Computed substitutions in a 63-residue minibinder against the tetracycline repressor protein class D

The target was the tetracycline repressor protein class D from Nitrincola nitratireducens, of which the sequence shown may be a single domain.

Target sequence: MMSNQKQHYHHGDLYKSLLDAATKLLREGGVEALSMRKLADRVGVSRMAPYHHFKDKNDLLCAIAEQGFRLQEGCLSECEVLPTAAALKTYVLTYIRFSQEHAETYDLMFGRDIWKTGVPTESLKQVSKVTFKRWLDWIERLQRERVLSADDSA

Starting binder sequence: SDRRRAYEILKAIATSEEQKKKLRRFKYLLKKYEKSGGFDGEAAKEMMLIALEIMLIKVEMQQ

Folding the sequences together gives this model.
Amino acid sequence: MMSNQKQHYHHGDLYKSLLDAATKLLREGGVEALSMRKLADRVGVSRMAPYHHFKDKNDLLCAIAEQGFRLQEGCLSECEVLPTAAALKTYVLTYIRFSQEHAETYDLMFGRDIWKTGVPTESLKQVSKVTFKRWLDWIERLQRERVLSADDSA
Amino acid sequence: SDRRRAYEILKAIATSEEQKKKLRRFKYLLKKYEKSGGFDGEAAKEMMLIALEIMLIKVEMQQ
């Protein structure tokens, strides 16, 4: 009998399991440790199962990077409703903590494996661009509302 | 562009010498990013961290 902790391989659950395993492989050995075959082996599925969700390794890398931007988008959504210095400080510290604690994902989000030698997906390009624009709109609001004052405190 | 908008915001709030030094680095990276057609992710990464640092310094100065 197979283990109860094999995870159910329902379509949505498999996508999440593949992405989680891929992120762990990336953290353990970088981009070169990541392959569609190793991913399938790690999750315990057929070699063809990952291809139901990811066309190739480039798609997989882009999906990991996109997940990173969507986490930042979620943090931004929680902070941007509050035009306060405290919300800005929380956002900044959360962003920096993410960049350090998930350095492999963070480096992939901006790194050469996607943006120089790979092909960023349209979904990745969209989320990264939209997230930055929303952040910028929020910062402009903080400036207009004098949370980011031009005053020189010296 | 959006990153030029960011530059103008940061320029308005960067009053200390530490912030102004960071702003000069930001402007250099902005030009590099624009030359790439918006695909220089390393420049974008460093620009974001610089922006956050300038803003954090400003908030700390105002407390």

Every structure and every binding outcome reported here was computed from a modelled interface and not measured, so whether any of these designs really binds is unknown.

A51I in the binder, when compared with the starting design as the first baseline, produced equivalent predicted binding. Position 51 lies on helix 3, where Ala51 packed against the target's Trp135, and Ile51 did the same. A few neighbouring contacts disappeared, including that of binder Leu49 with target Tyr95. A nonpolar side chain of either size probably suits this spot. The baseline was unchanged.

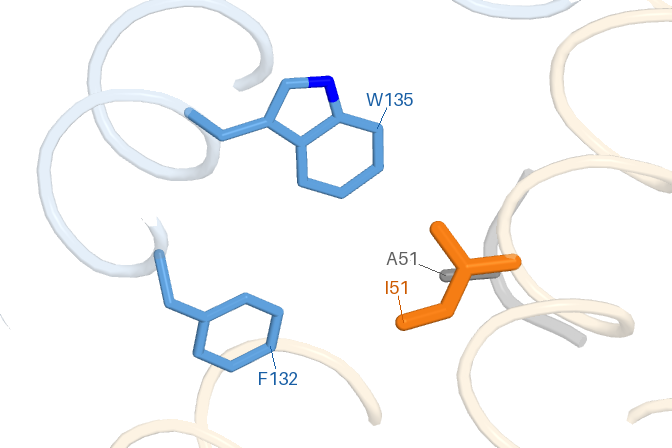
Close-up of A51I with target residues Phe132 and Trp135; the old side chain is gray, the new one orange and the target's residues blue. The close-ups each come from a single predicted structure, whose polar contacts are dashed; some don't hold up in repeat predictions, and the text doesn't count them.

Binding by the T15V/L52Y mutant was predicted to trail that of the baseline. In a loop, Thr15 had packed on the target's Asp152, and Val15 hardly reached it. On helix 3, Tyr52 kept all of Leu52's partners (Tyr91, Val92, Tyr95 and Trp135) and added a hydrogen bond to Trp135. The contacts at position 52 therefore do not explain the decline, and the two substitutions were not separated. Neither was kept.

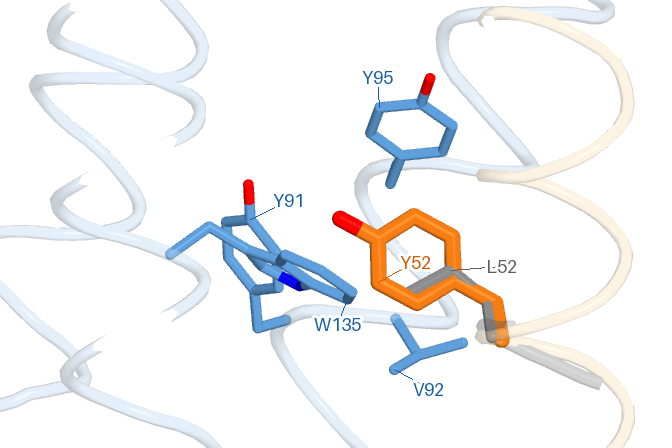
Close-up of L52Y with target residues Tyr91, Val92, Tyr95 and Trp135.

The binder bearing R3Y was predicted to stick to the target better than the baseline. Near the start of helix 1, Arg3 had packed on the target's Phe132, and Tyr3 packed on the same residue. Pairing one aromatic ring with another may have helped, although the list of partners at this position did not change. R3Y was carried forward into a new baseline.

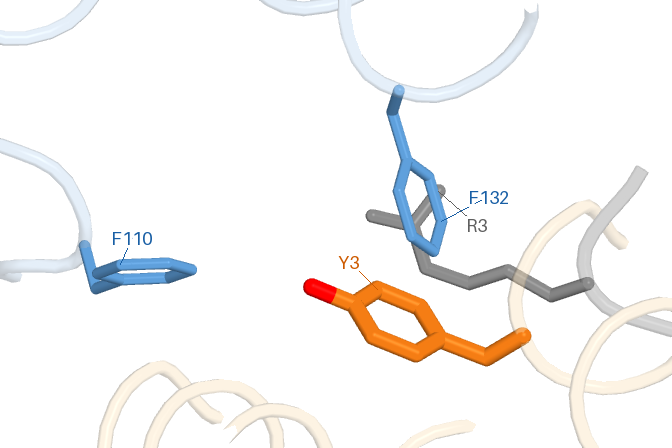
Close-up of R3Y with target residues Phe110 and Phe132.

Introducing R5F/E60V into the binder was predicted to weaken binding by a large margin. On helix 1, Arg5 had formed salt bridges with the target's Asp137 and Glu140 while packing on Leu136; Phe5 still packed on Leu136 and Glu140 but could not pair with their charges. On helix 3, Glu60 had formed a salt bridge with the target's Lys89, and Val60 made no steady contact. Losing charge pairs at both sites probably contributed, in proportions that this mutant cannot show. The baseline stayed as it was.

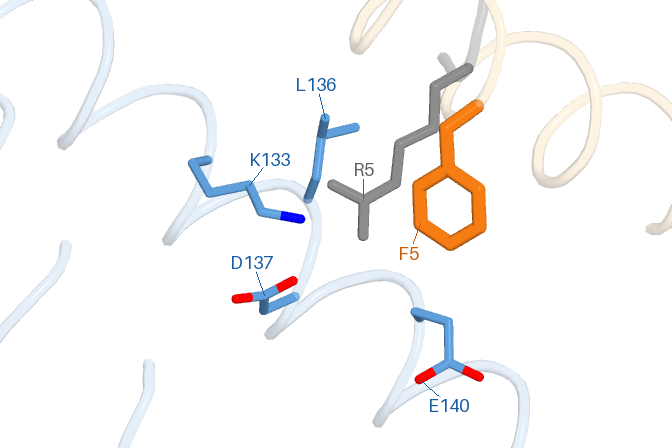
Close-up of R5F with target residues Lys133, Leu136, Asp137 and Glu140.

K45G in the binder, when compared with the baseline, produced equivalent predicted binding. Lys45, on helix 3, had packed on the target's Tyr106 and Phe110 and formed a salt bridge with Asp107. Gly45 has no side chain to do either, and was left with a hydrogen bond from its backbone to Tyr106. The lost contacts apparently counted for little in the prediction. The substitution was not adopted.

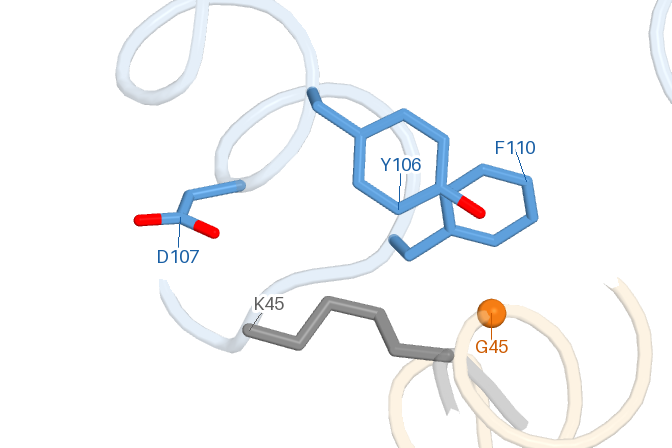
Close-up of K45G with target residues Tyr106, Asp107 and Phe110.

Binding by the A6L/K45R/K58H mutant was predicted to surpass that of the baseline. On helix 1, Ala6 had scarcely met the target's Leu136, whereas Leu6 packed on both Trp135 and Leu136. On helix 3, Arg45 kept the salt bridge with Asp107 and the packing on Tyr106 and Phe110. Also on helix 3, Lys58 had hydrogen-bonded to the backbone of Ser149; His58 bonded to the backbone of both Val147 and Ser149. The larger nonpolar surface at position 6 is a plausible contributor, but the three substitutions were not separated. All three entered the new baseline.

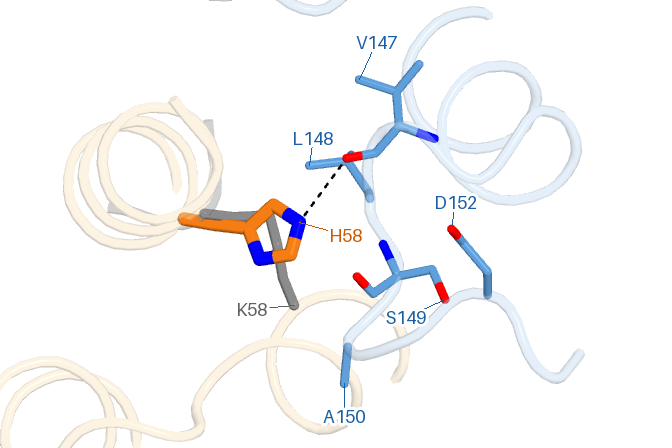
Close-up of K58H with target residues Val147, Leu148, Ser149, Ala150 and Asp152.

The binder bearing E42L was predicted to stick to the target as well as the baseline. At position 42 on helix 3, Glu42 had only grazed the target's Phe110 and Gly111, and Leu42 only grazed Phe110 and Arg112. With so little contact on either side of the exchange, a small effect is unsurprising. Glu42 was retained.

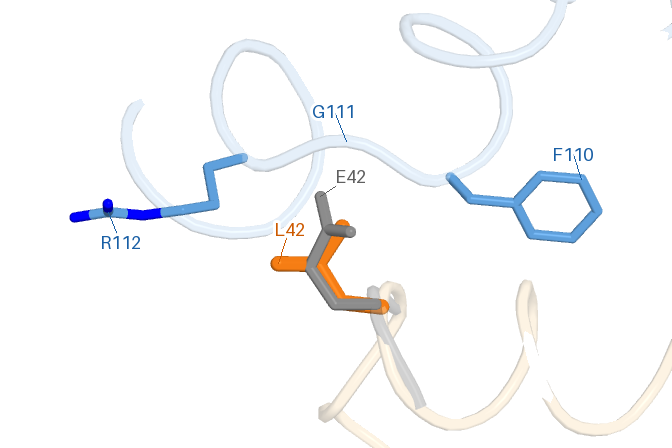
Close-up of E42L with target residues Phe110, Gly111 and Arg112.

Introducing Y3R/L56M into the binder was predicted to improve binding. The first substitution restored the original Arg3, which again packed on the target's Phe132. On helix 3, Leu56 had packed on the target's Val92 and Leu93; Met56 kept Val92 and exchanged Leu93 for Lys89. Elsewhere, binder Leu6 gained Phe132, and binder Phe39 gained Trp115 and Pro120. Met's long, nonpolar side chain may suit this surface, but the gain cannot be assigned to either substitution. Both were carried forward.

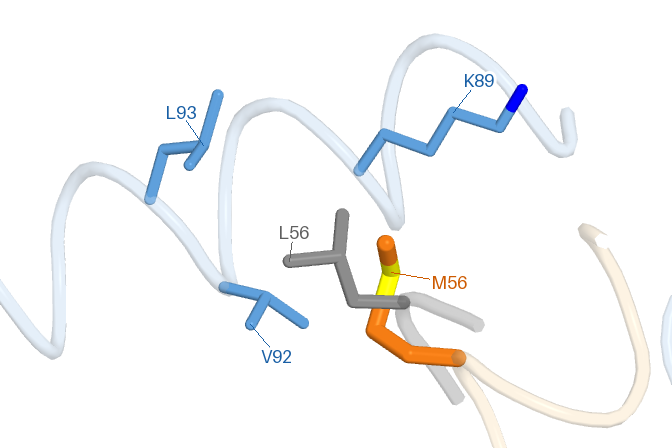
Close-up of L56M with target residues Lys89, Val92 and Leu93.

M48F in the binder, when compared with the baseline, produced equivalent predicted binding. From helix 3, Met48 packed on the target's Tyr91, Tyr95 and Trp135, and Phe48 packed on the same three. Two contacts nearby were lost, binder Leu52 with Tyr91 and binder Val59 with Lys89. A large nonpolar side chain, aromatic or not, seems to serve here. Met48 stayed in the baseline.

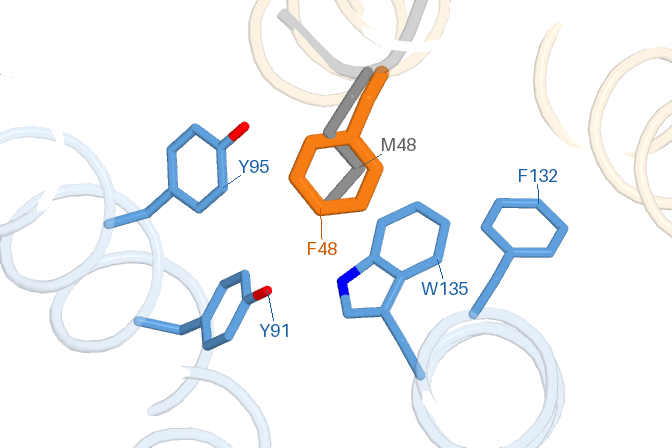
Close-up of M48F with target residues Tyr91, Tyr95, Phe132 and Trp135.

Binding by the R45I/M55F mutant was predicted to trail that of the baseline. Both positions are on helix 3. Ile45 still packed on the target's Tyr106 and Phe110 but gave up Arg45's salt bridge with Asp107. Phe55 kept all of Met55's partners: Leu88, Trp135, Ile139 and Leu148. The missing charge pair is one candidate cause, yet K45G had lost the same pair without a predicted penalty, so the contacts do not settle the matter. Neither substitution was kept.

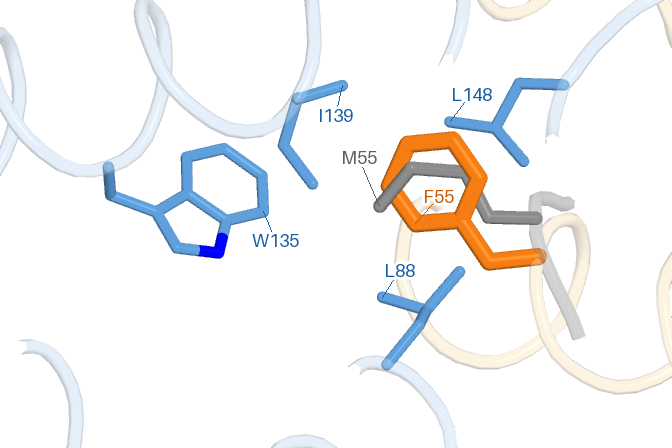
Close-up of M55F with target residues Leu88, Trp135, Ile139 and Leu148.

The binder bearing R45K was predicted to stick to the target as well as the baseline. Lys45 reproduced what Arg45 had done, packing on the target's Tyr106 and Phe110 and forming a salt bridge with Asp107. Both side chains are long and positively charged, which probably accounts for the match. Arg45 remained.

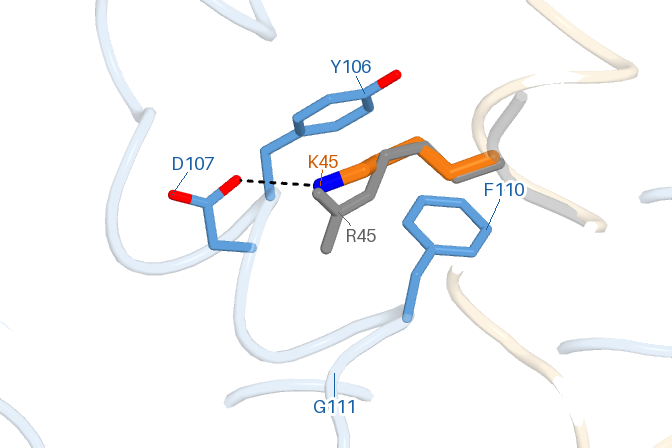
Close-up of R45K with target residues Tyr106, Asp107, Phe110 and Gly111.

Introducing I9V into the binder was predicted to leave binding about the same. On helix 1, Ile9 had packed on the target's Ile139, Glu140 and Gln143, while the shorter Val9 packed on Gln143 alone. The loss of two partners was not reflected in the prediction, and the contacts offer no clear reason. Ile9 was kept.

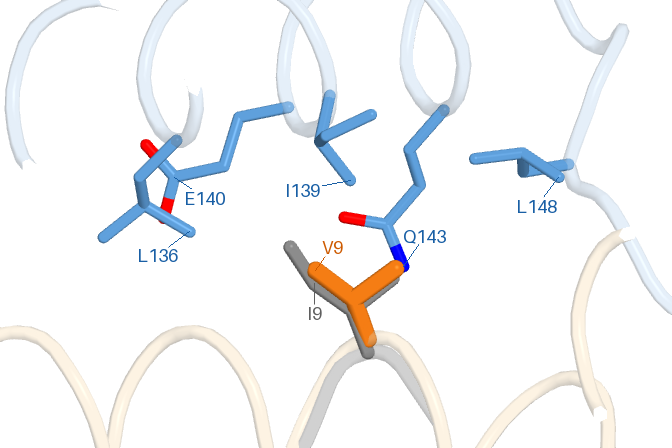
Close-up of I9V with target residues Leu136, Ile139, Glu140, Gln143 and Leu148.

E42Q/L49F/M55T in the binder, when compared with the baseline, produced equivalent predicted binding. All three positions are on helix 3. Gln42 kept a backbone-to-backbone hydrogen bond with the target's Phe110 but lost packing on Arg112. Phe49 packed on Tyr95, as Leu49 had, and added Tyr106. Thr55, smaller and more polar than Met55, kept only Leu148 and lost Leu88, Trp135 and Ile139. Gains at position 49 may have offset losses at 55, though this mutant cannot confirm it. The baseline did not change.

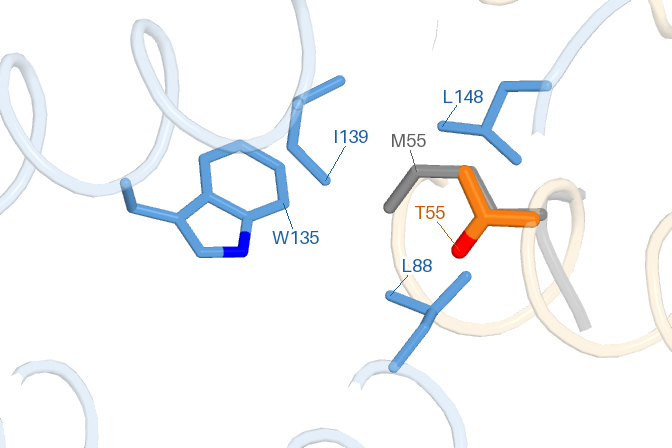
Close-up of M55T with target residues Leu88, Trp135, Ile139 and Leu148.

Binding by the F39L/R45G mutant was predicted to resemble that of the baseline. In the loop before helix 3, Phe39 had packed on the target's Trp115 and Pro120, and Leu39 held on to Trp115 only. Gly45 lost the salt bridge with Asp107 and just grazed Tyr106 and Phe110. This edge of the interface appears tolerant of smaller side chains. Neither substitution was adopted.

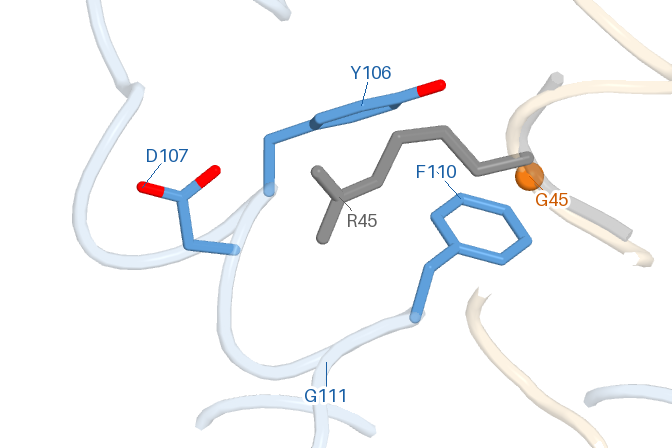
Close-up of R45G with target residues Tyr106, Asp107, Phe110 and Gly111.

The binder bearing A12N/R45D/L52A was predicted to stick to the target as well as the baseline. On helix 1, Ala12 and Asn12 both made only marginal contact with the target. On helix 3, Asp45 replaced the salt bridge to Asp107 with a hydrogen bond to Tyr106, while Ala52 kept Val92 but lost Tyr91 and Tyr95. That new hydrogen bond may have compensated in part; the contacts do not otherwise explain the tie. The baseline was retained.

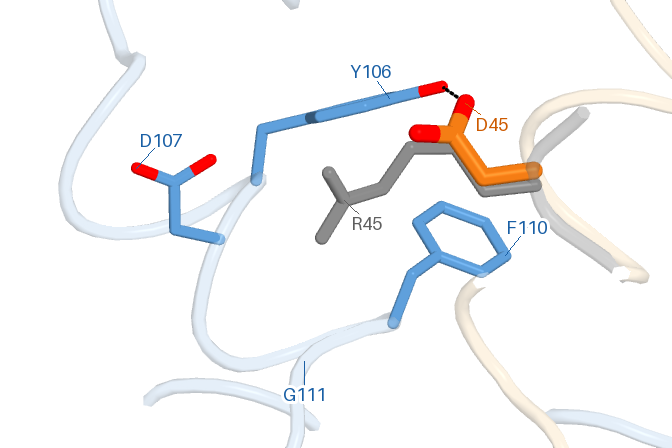
Close-up of R45D with target residues Tyr106, Asp107, Phe110 and Gly111.

Introducing D2T/M56F into the binder was predicted to leave binding about the same. At the start of helix 1, Thr2 packed on the target's Phe132 and Leu136, just as Asp2 had. On helix 3, Phe56 kept Met56's contacts with Lys89 and Val92 and added Leu93. Preserved packing at both positions is consistent with the result. Neither substitution was carried forward.

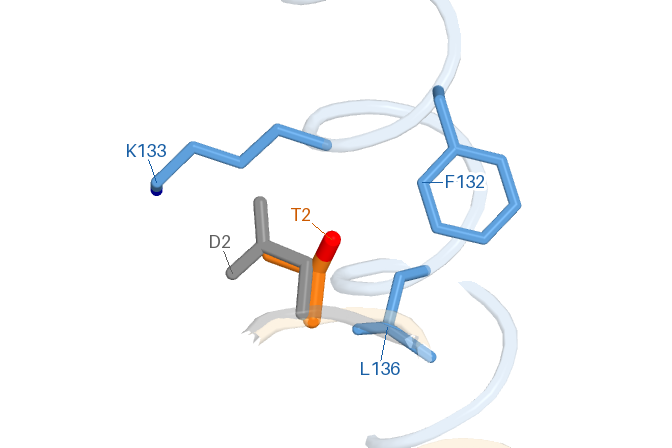
Close-up of D2T with target residues Phe132, Lys133 and Leu136.

The best design overall was therefore the Y3R/L56M mutant, which differed from the starting binder by A6L/K45R/L56M/K58H and was predicted to bind far better than it.

Final binder sequence: SDRRRLYEILKAIATSEEQKKKLRRFKYLLKKYEKSGGFDGEAAREMMLIALEIMMIHVEMQQ

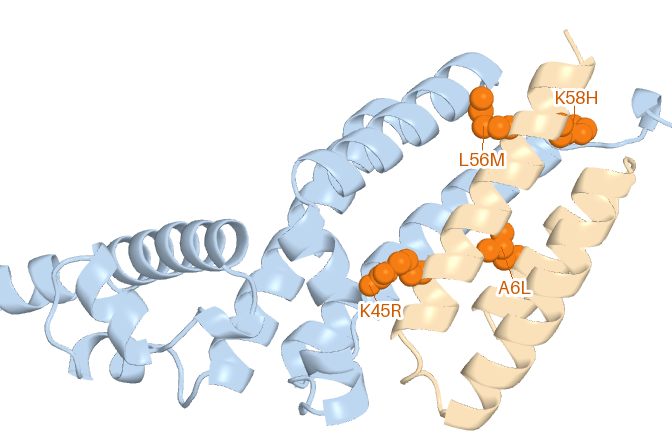
The whole final complex, with the target pale blue, the binder pale orange and the side chains that differ from the start shown as orange spheres.

Taken together, the predictions favor a binder that lays two helices across the target's nonpolar, largely aromatic surface. On helix 1, position 6 is best filled by a nonpolar side chain such as Leu, facing Phe132, Trp135 and Leu136, although its benefit was seen only alongside other substitutions. Position 5 appears to need a positive charge near Asp137 and Glu140, and position 60 a negative one near Lys89; replacing both with nonpolar residues is the change most clearly to avoid, with the share of each unresolved. Position 3 accepted Arg or Tyr against Phe132, with no settled preference.

On helix 3, positions 48, 51 and 56 favor nonpolar side chains against Tyr91, Val92, Tyr95 and Trp135, and Met or Phe served at both 48 and 56. A side chain at position 58 that can hydrogen-bond to the backbone around Val147 and Ser149 is also favored, with His present in the best design. Position 45 was permissive: Lys, Arg and Gly gave similar predictions, as did Asp in a combined mutant, so its salt bridge with Asp107 looks optional. Caution is warranted over Ile45 with Phe55, and over Val15 with Tyr52, since each pair was predicted to weaken binding for reasons the contacts leave open.